A nanobody against YlqD

The starting design was a 114-residue nanobody directed at the YlqD protein from Eubacteriales. All structures and binding outcomes described here were computed, not measured. Residues are numbered sequentially along each chain, not by an antibody scheme.

Target: MLKITRPVLVKVRVTDGYKKNLAQELQESIARLELELRQLELQARKLEEMAKKNPGGVQAALVQLEQEKQKRLDKRLELLDNIKEIGRLPNGSEVLQGKVESIVDVQVGDDWRKLMSAEVVIKDGRVVEIRSPKPEVDHD

Starting design: QVQLVESGGGLVQVGGSLRLSCVVSGSSFFLSTAGWYRQAPGKRREMVADIYPLGSTDYAGSVKGRFTISRDNAKKTSYLQMNNVKPEDTGVYYCRLIRDKSYWGQGTQVTVSS

Predicted structure:
């Protein structure tokens, strides 16, 4: 009896709880971005007042500040879109979250493809299924 | 309708570099696994790299250390950076998106010349 390591795919079953928790994390990130945007807006007002006194002296800083603001606006749009995608996930569907390694015993007669195709399914933090699905052709 | 569009393929010299892009439309991208596969003439399609939703990656042994997969969720795009390319890297490169099932692009040709 020989012990080897093998890959195990980690899948998460989508539930309302999963969606809620993931969306909450993104909403917290959006809130942080919105605070940063308010700070950048205050800095922009300061630089615009300085530009009234010295129009050429702050031009590079204004360009840089607008670029920093646009980065946060773009990131906020990304996170809002991700929240919409979370809402469209069908409950009971599975998300391939990653891969881990496990130790498994190998015996004469074992189906090698089954040994190397293991999966675990996690639902609301609990393992609910362990699979060794049949090998399939990866292309049409 | 889900569409995956590869770009960036072409001719590259041995030891050179090339970057492939795959833009996804018509599907969620954020929680999907993205991958790159390749098919050389007369061979089966083989895995090159996968990138999972939280950013962990997996590579075929033949490309480990030379190729890097990455993703940009805002652009719904996955990338394959190919460095130090070899003649055996020649083939049609397909992007793959994994969710409820696998979705495939039409492929982009990469040809490595000496």
């Amino acid at each position: 009896m020989l012990k080897i390591t093998r890959p195990v795919l980690v899948k998460v079953r989508v539930t309302d709880g999963y969606k809620k928790n993931l969306a909450q994390e993104l909403q917290e990130s959006i809130a942080r971005l919105e605070l940063e945007l308010r700070q950048l807006e205050l800095q922009a007002r300061k630089l615009e007042e300085m530009a009234k006194k010295n129009p050429g002296g702050v031009q590079a800083a204004l360009v840089q500040l607008e670029q920093e603001k646009q980065k946060r606006l773009d990131k906020r749009l990304e996170l809002l879109d991700n929240i919409k995608e979370i809402g469209r996930l069908p409950n009971g569907s599975e998300v391939l979250q990653g891969k881990v390694e496990s130790i498994v015993d190998v015996q004469v007669g074992d189906d090698w493809r089954k040994l190397m195709s293991a999966e675990v399914v996690i639902k609301d933090g609990r393992v609910v299924e362990i699979r060794s699905p049949k090998p399939e052709v990866d292309h049409d | 309708q889900v569409q995956l569009v590869e770009s960036g393929g072409g001719l590259v010299q041995v030891g050179g570099s090339l970057r492939l892009s795959c833009v996804v439309s018509g599907s969620s991208f954020f929680l999907s696994t993205a991958g790159w596969y390749r098919q050389a003439p007369g061979k089966r399609r083989e895995m090159v790299a996968d990138i999972y939703p939280l950013g962990s990656t997996d590579y075929a042994g033949s490309v480990k250390g030379r190729f890097t997969i990455s993703r940009d969720n805002a652009k719904k795009t996955s990338y394959l950076q190919m460095n130090n390319v070899k003649p055996e890297d020649t083939g049609v490169y397909y992007c793959r998106l994994i969710r409820d099932k696998s979705y495939w692009g039409q492929g982009t040709q990469v040809t490595v010349s000496s």

The nanobody's CDR1 lay against the target's helices. Phe30 nestled among target Leu26, Asn82 and Ile86 and made a backbone hydrogen bond to target Glu85, which Ser28 also touched. Leu31 met target Leu22 and Leu89. Thr33 and the CDR2 residues Tyr52 and Pro53 rested on a target strand spanning Leu96 to Gly98, and Asp58 formed a salt bridge with target Lys99. In the framework, Arg45 reached target His139 and Ala74 target Glu78. Each mutant was made from, and compared with, the best design so far, called the baseline.

1. Phe30Ile, Tyr52Phe and Arg99His left predicted binding essentially unchanged. The pose shifted: Ile30 met target Leu22, Leu26 and Ile86 without the old bond to target Glu85, while Phe52 kept the tyrosine's strand contacts and His99 lay clear of the target. New contacts from binder Leu54 may have offset losses at binder Leu31 and Thr33. The baseline stayed.

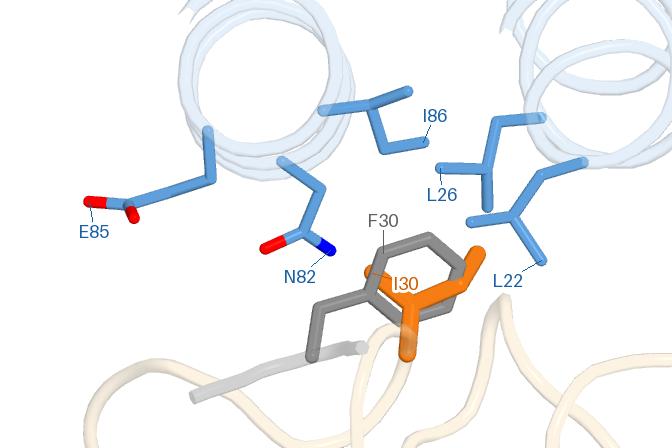
Phe30Ile near target Leu22, Leu26 and Ile86, with the old side chain gray, the new one orange and target residues blue. These views use one predicted model apiece and draw its polar contacts as dashes; a bond that most other predictions lack is treated as absent in the text.

2. Phe30Ser came out far behind in the prediction. The mutant could not be placed reliably on the target. A small polar serine probably could not replace the ring that had covered target Leu26 and Ile86.

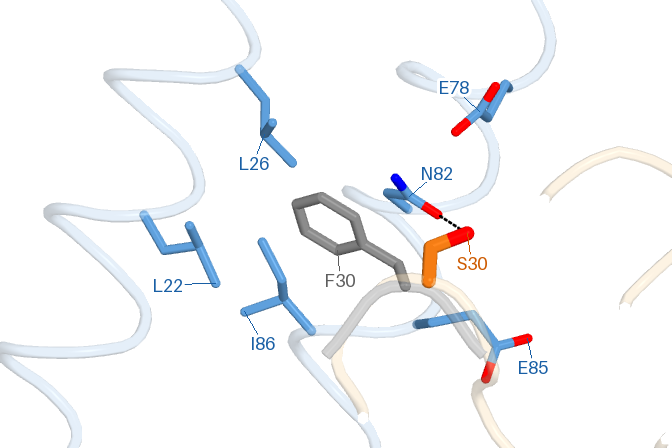
Phe30Ser with target Leu26, Asn82, Glu85 and Ile86.

3. With Ser27Asp and Leu31Val, the modelled interaction got weaker. Val31 kept target Leu89 but lost target Leu22. Asp27 grazed target Glu85, bringing like charges together where the serine had made no lasting contact. Either substitution could have been responsible.

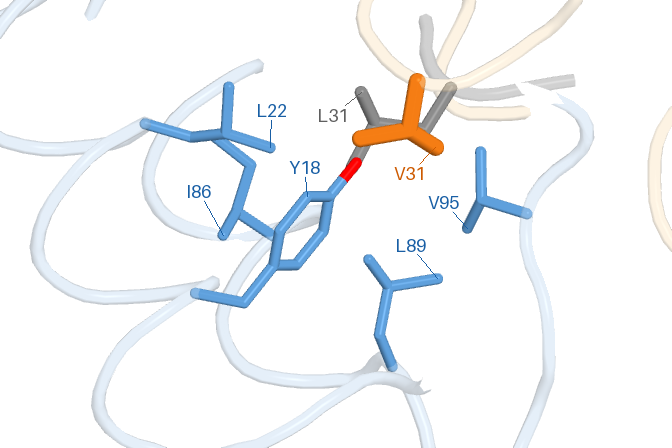
Leu31Val with target Leu22, Ile86 and Leu89.

4. Asp58Arg made the nanobody much less likely to bind, by the model. No dependable pose emerged. Arginine put a positive charge where the aspartate had paired with target Lys99, presumably turning attraction into repulsion.

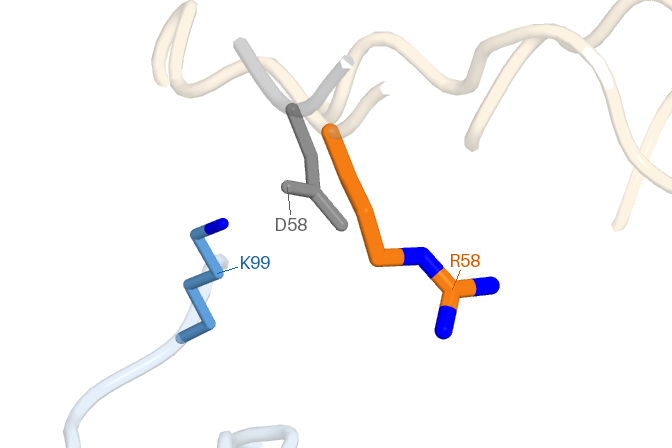
Asp58Arg with target Lys99.

5. The predicted effect of Ser28Asp with Phe30Lys was strongly negative. The binding position became uncertain. Plausibly both were unsuitable, since one placed an acid beside target Glu85 and the other a charge at the hydrophobic patch of target Leu26 and Ile86.

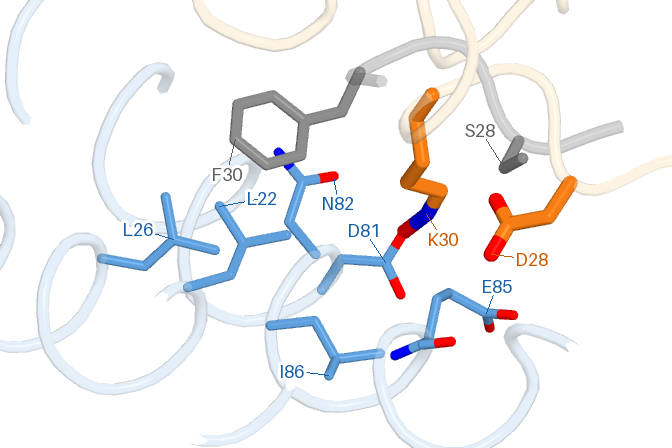
Phe30Lys and Ser28Asp with target Leu26, Glu85 and Ile86.

6. Ser28Thr, Phe30Tyr and Asp58Gly together reduced predicted binding. Again the model did not settle on a pose. Glycine removed the charge partner of target Lys99, and tyrosine added a hydroxyl to a ring in largely nonpolar surroundings, but the costs could not be separated.

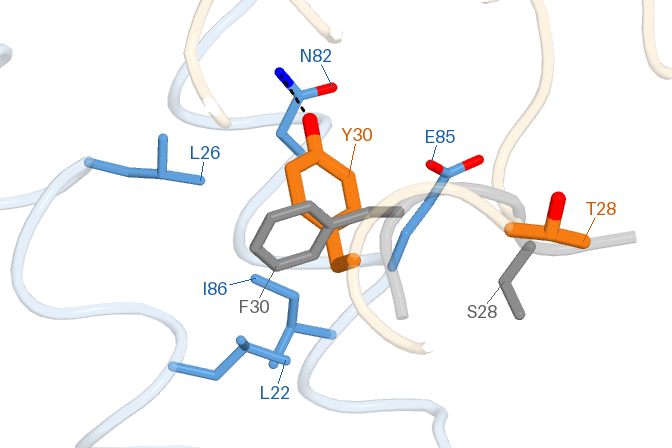
Phe30Tyr and Ser28Thr with target Leu26, Asn82 and Glu85.

7. The mutant carrying Tyr52His, Leu54Asp and Asp58Tyr came out behind in the prediction. His52 touched target Gly98 and Lys99 but gave up target Leu96 and Gln97. Tyr58 only brushed target Lys99, which paired with binder Asp50 instead. Asp54 gained a backbone hydrogen bond with target Gln97, while binder Thr33 lost its bond to target Leu96. The starting design remained the baseline.

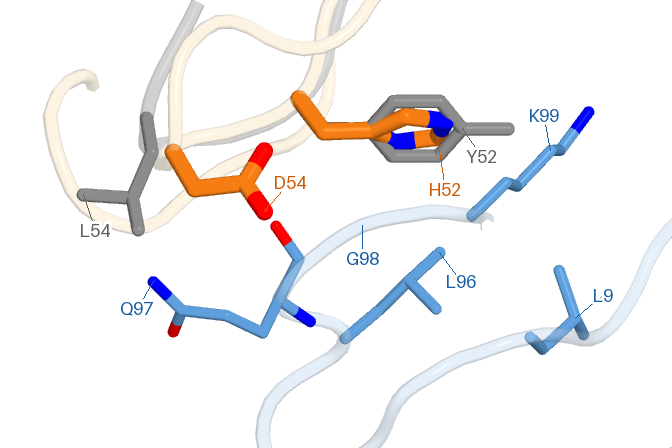
Tyr52His and Leu54Asp with target Leu96, Gln97, Gly98 and Lys99.

8. With Leu54Arg, Ser56Asn and Asp100Gln, predicted binding improved. All three positions had made little or no contact before. Now Arg54 formed a salt bridge with target Glu25, Asn56 hydrogen-bonded to the backbone of target Gln97, and Gln100 in CDR3 rested against target Ser93. Any of these could have contributed, and all three substitutions entered the new baseline.

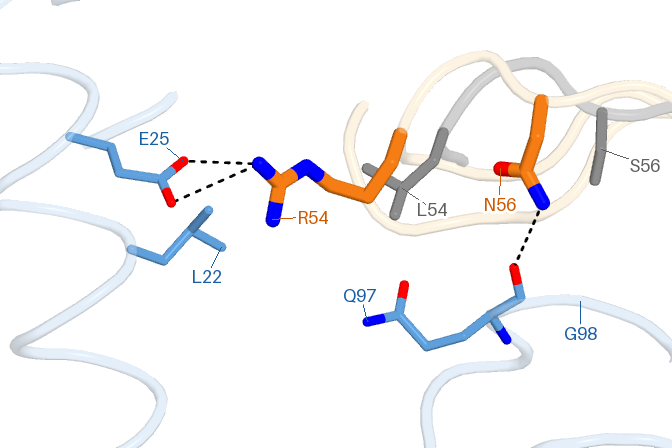
Leu54Arg and Ser56Asn with target Glu25 and Gln97.

9. Tyr52Ile made the modelled interaction much weaker. Isoleucine kept target Leu96 and Gly98 but lost target Gln97, and binder Thr33 came away from target Leu96. New salt bridges from binder Asp50 and Lys76 did not compensate. A branched side chain probably covered the strand less well than a flat ring.

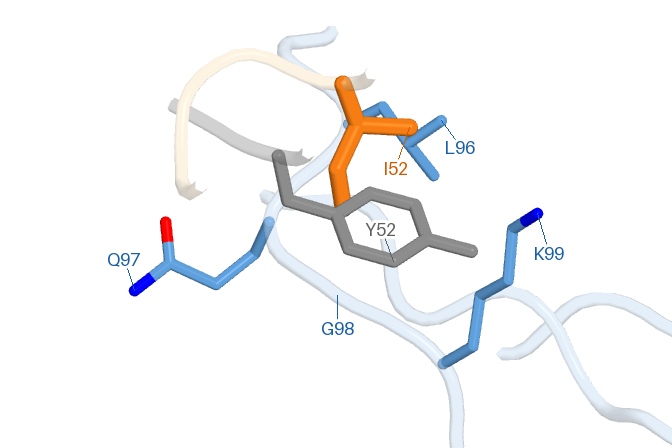
Tyr52Ile with target Leu96, Gln97 and Gly98.

10. Pro53Leu with Arg99Leu had a positive predicted effect. The proline had been only skimming the strand, whereas Leu53 reached target Leu22 on a helix, a suitable hydrophobic partner. Binder Leu31 exchanged that same leucine for target Glu85. Leu99, like the arginine before it, hardly met the target. The gain came despite a lost Thr33 hydrogen bond and the approach of binder Arg44 to the like-charged target Arg113. Both substitutions were carried forward.

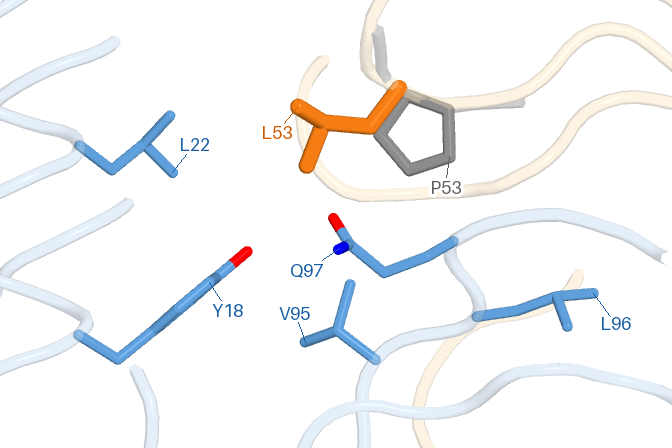
Pro53Leu with target Leu22, Val95, Leu96 and Gln97.

11. After Arg54Tyr, the nanobody was less likely to bind, by the model. Tyrosine hydrogen-bonded to target Glu25 and touched target Gln97, but the salt bridge was gone. So were binder Leu53's contact with target Leu22 and binder Asn56's hydrogen bond. A positive charge seemed the better match for the glutamate, and Arg54 stayed.

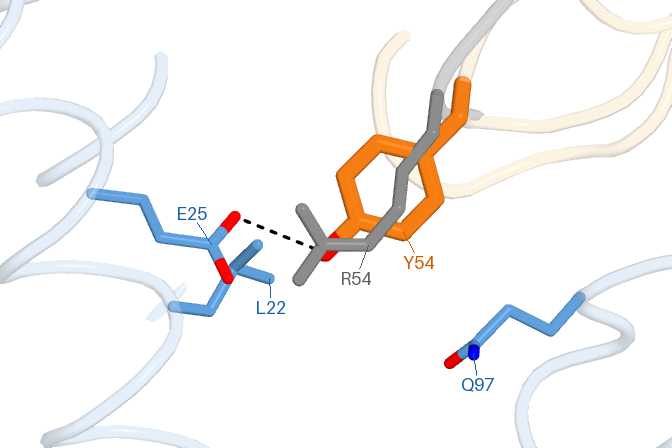
Arg54Tyr with target Leu22, Glu25 and Gln97.

12. Tyr52Gln sharply reduced predicted binding. Of the ring's three strand contacts, glutamine retained only target Gly98. Binder Leu31, Leu53 and Asn56 each lost a contact too, suggesting that the ring had helped to seat its neighbors.

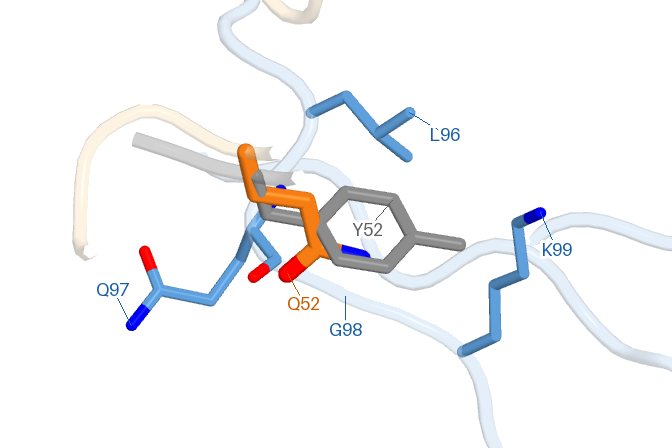
Tyr52Gln with target Leu96, Gln97 and Gly98.

13. Leu31Val, this time alone, came out ahead in the prediction. Valine kept the leucine's contacts with target Glu85, Ile86 and Leu89. The backbones of binder Phe29, Phe30 and Val31 all gained hydrogen bonds to target Glu85, while binder Ser28 traded its hydrogen bond for simple contact. The shorter side chain may have let the loop settle around the glutamate. Mutant 3 had differed in carrying Asp27 and lacking the later substitutions, either of which might explain the contrast. Val31 joined the baseline.

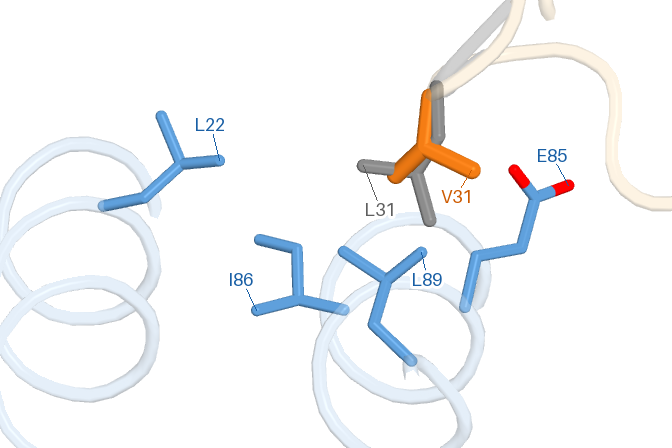
Leu31Val with target Glu85, Ile86 and Leu89.

14. The modelled interaction got far weaker with Phe30Val and Arg96Lys. Val30 held only target Asn82, losing target Leu26 and Ile86, and all three CDR1 backbone bonds to target Glu85 disappeared. Binder Arg96 had merely grazed target Asp138, and the lysine made no lasting contact. An undersized residue at binder position 30 was the likelier cause, though it was not tested alone.

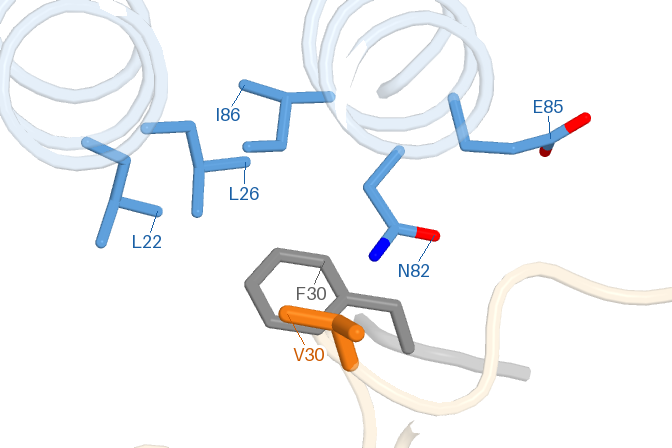
Phe30Val with target Leu26, Asn82, Glu85 and Ile86.

15. Phe29Tyr, Val31Tyr and Leu99Arg had a strongly negative predicted effect. Tyr29 preserved its backbone bond to target Glu85, and Arg99 lost only faint contacts. Tyr31, however, kept just target Leu89, giving up target Ile86 and both the contact and the bond with target Glu85. Its ring may have been too bulky there.

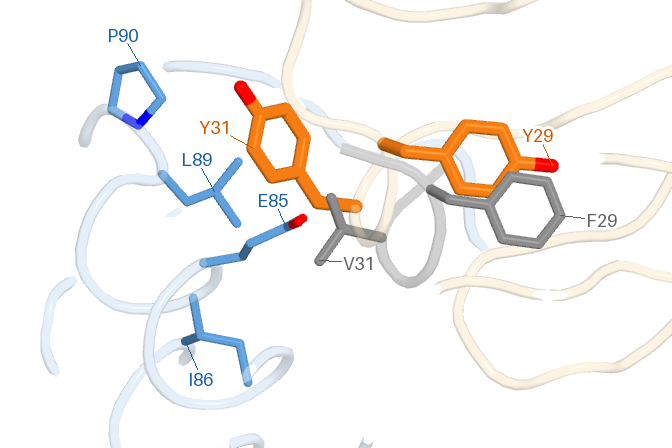
Val31Tyr and Phe29Tyr with target Glu85, Ile86 and Leu89.

16. Combining Phe30Val, Tyr52Ala and Arg54Leu left the nanobody far less likely to bind, by the model. No reliable placement was found. The substitutions removed the ring on the helices, the ring on the strand and the charge facing target Glu25 all at once, so their shares of the loss were unknown.

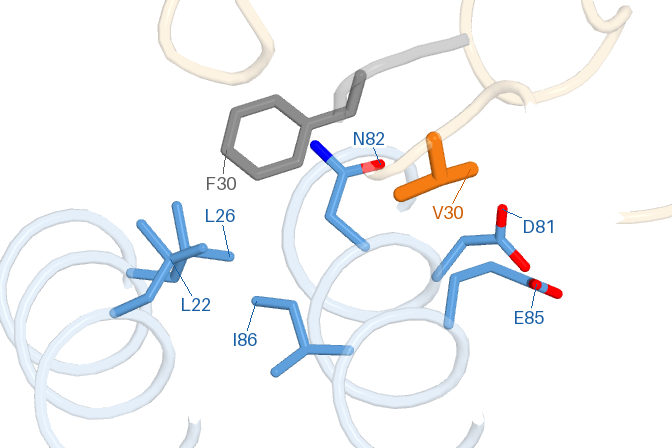
Phe30Val with target Leu26, Asn82 and Ile86.

17. Predicted binding was greatly reduced by Phe29Gln, Tyr52His and Leu53Ile. The pose moved, His52 left the strand, and Gln29 lost the backbone bond to target Glu85. Ile53 engaged target Leu22, Asn82 and Ile86, where the leucine had by now been making only light contacts, and binder Arg54 spread along a helix. Binder Phe30, meanwhile, lost target Leu26 and Asn82. The new contacts apparently did not make up for the old.

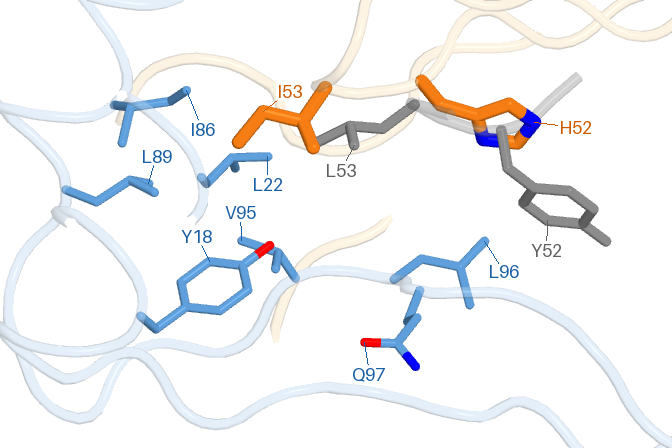
Leu53Ile and Tyr52His with target Leu22, Ile86, Leu96 and Gln97.

18. Val31His with Gln100Phe came out far behind in the prediction. His31 kept the valine's three packing partners but exchanged the backbone bond to target Glu85 for a bond to the backbone of target Ile86. Phe100 lay against target Leu89, Pro90 and Ser93, where the glutamine had been making only slight contact, and binder Asp58 regained its salt bridge. These contacts did not readily explain so large a loss.

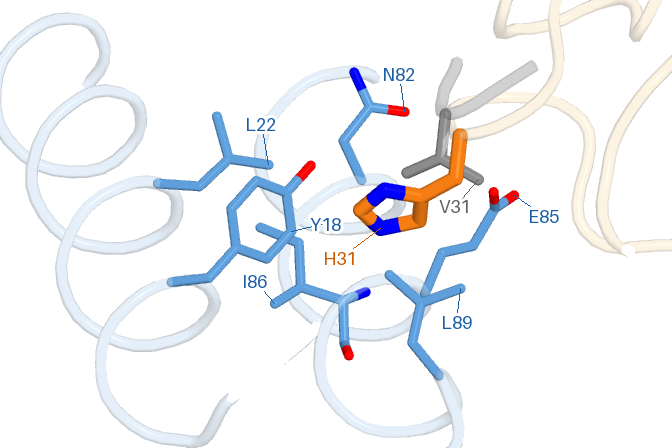
Val31His with target Glu85, Ile86 and Leu89.

The best design was mutant 13, carrying Leu31Val, Pro53Leu, Leu54Arg, Ser56Asn, Arg99Leu and Asp100Gln. It came out far ahead of the start in the prediction, and its interface was modelled with confidence.

Final design: QVQLVESGGGLVQVGGSLRLSCVVSGSSFFVSTAGWYRQAPGKRREMVADIYLRGNTDYAGSVKGRFTISRDNAKKTSYLQMNNVKPEDTGVYYCRLILQKSYWGQGTQVTVSS

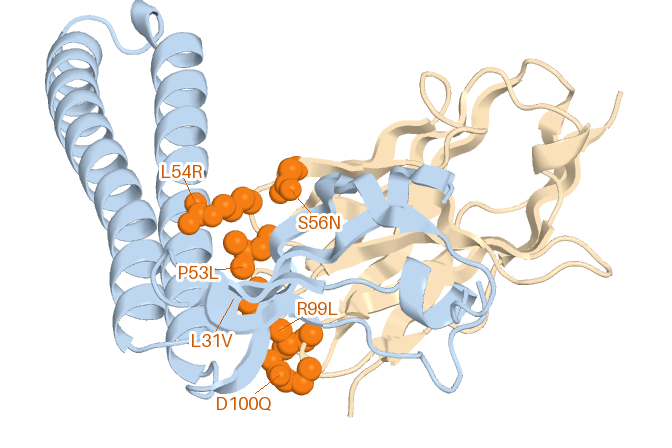
The whole final complex, with the target pale blue, the binder pale orange and the side chains that differ from the start as orange spheres.

Overall, the predictions favored a binder that held both the target's helices and its strand. On the helices, they favored a large hydrophobic residue at binder position 30, against target Leu26 and Ile86. Phenylalanine served best, with isoleucine tolerated in one combination. In the later baseline, a compact valine at binder position 31 was preferred, with the CDR1 backbone bonded three times to target Glu85.

On the strand, the predictions favored tyrosine, or possibly phenylalanine, at binder position 52, lying across target Leu96 to Gly98. They also favored Asp58 beside target Lys99 and Arg54 opposite target Glu25. Binder Leu53, near target Leu22, and Asn56, bonded to the backbone of target Gln97, arrived in favorable combinations but were never tested alone.

The changes to avoid, by the model, were small or polar residues at binder position 30, loss of the six-membered ring at 52 and a positive charge at 58. Rings at binder position 31 and acids near target Glu85 also fared poorly, though only in combinations.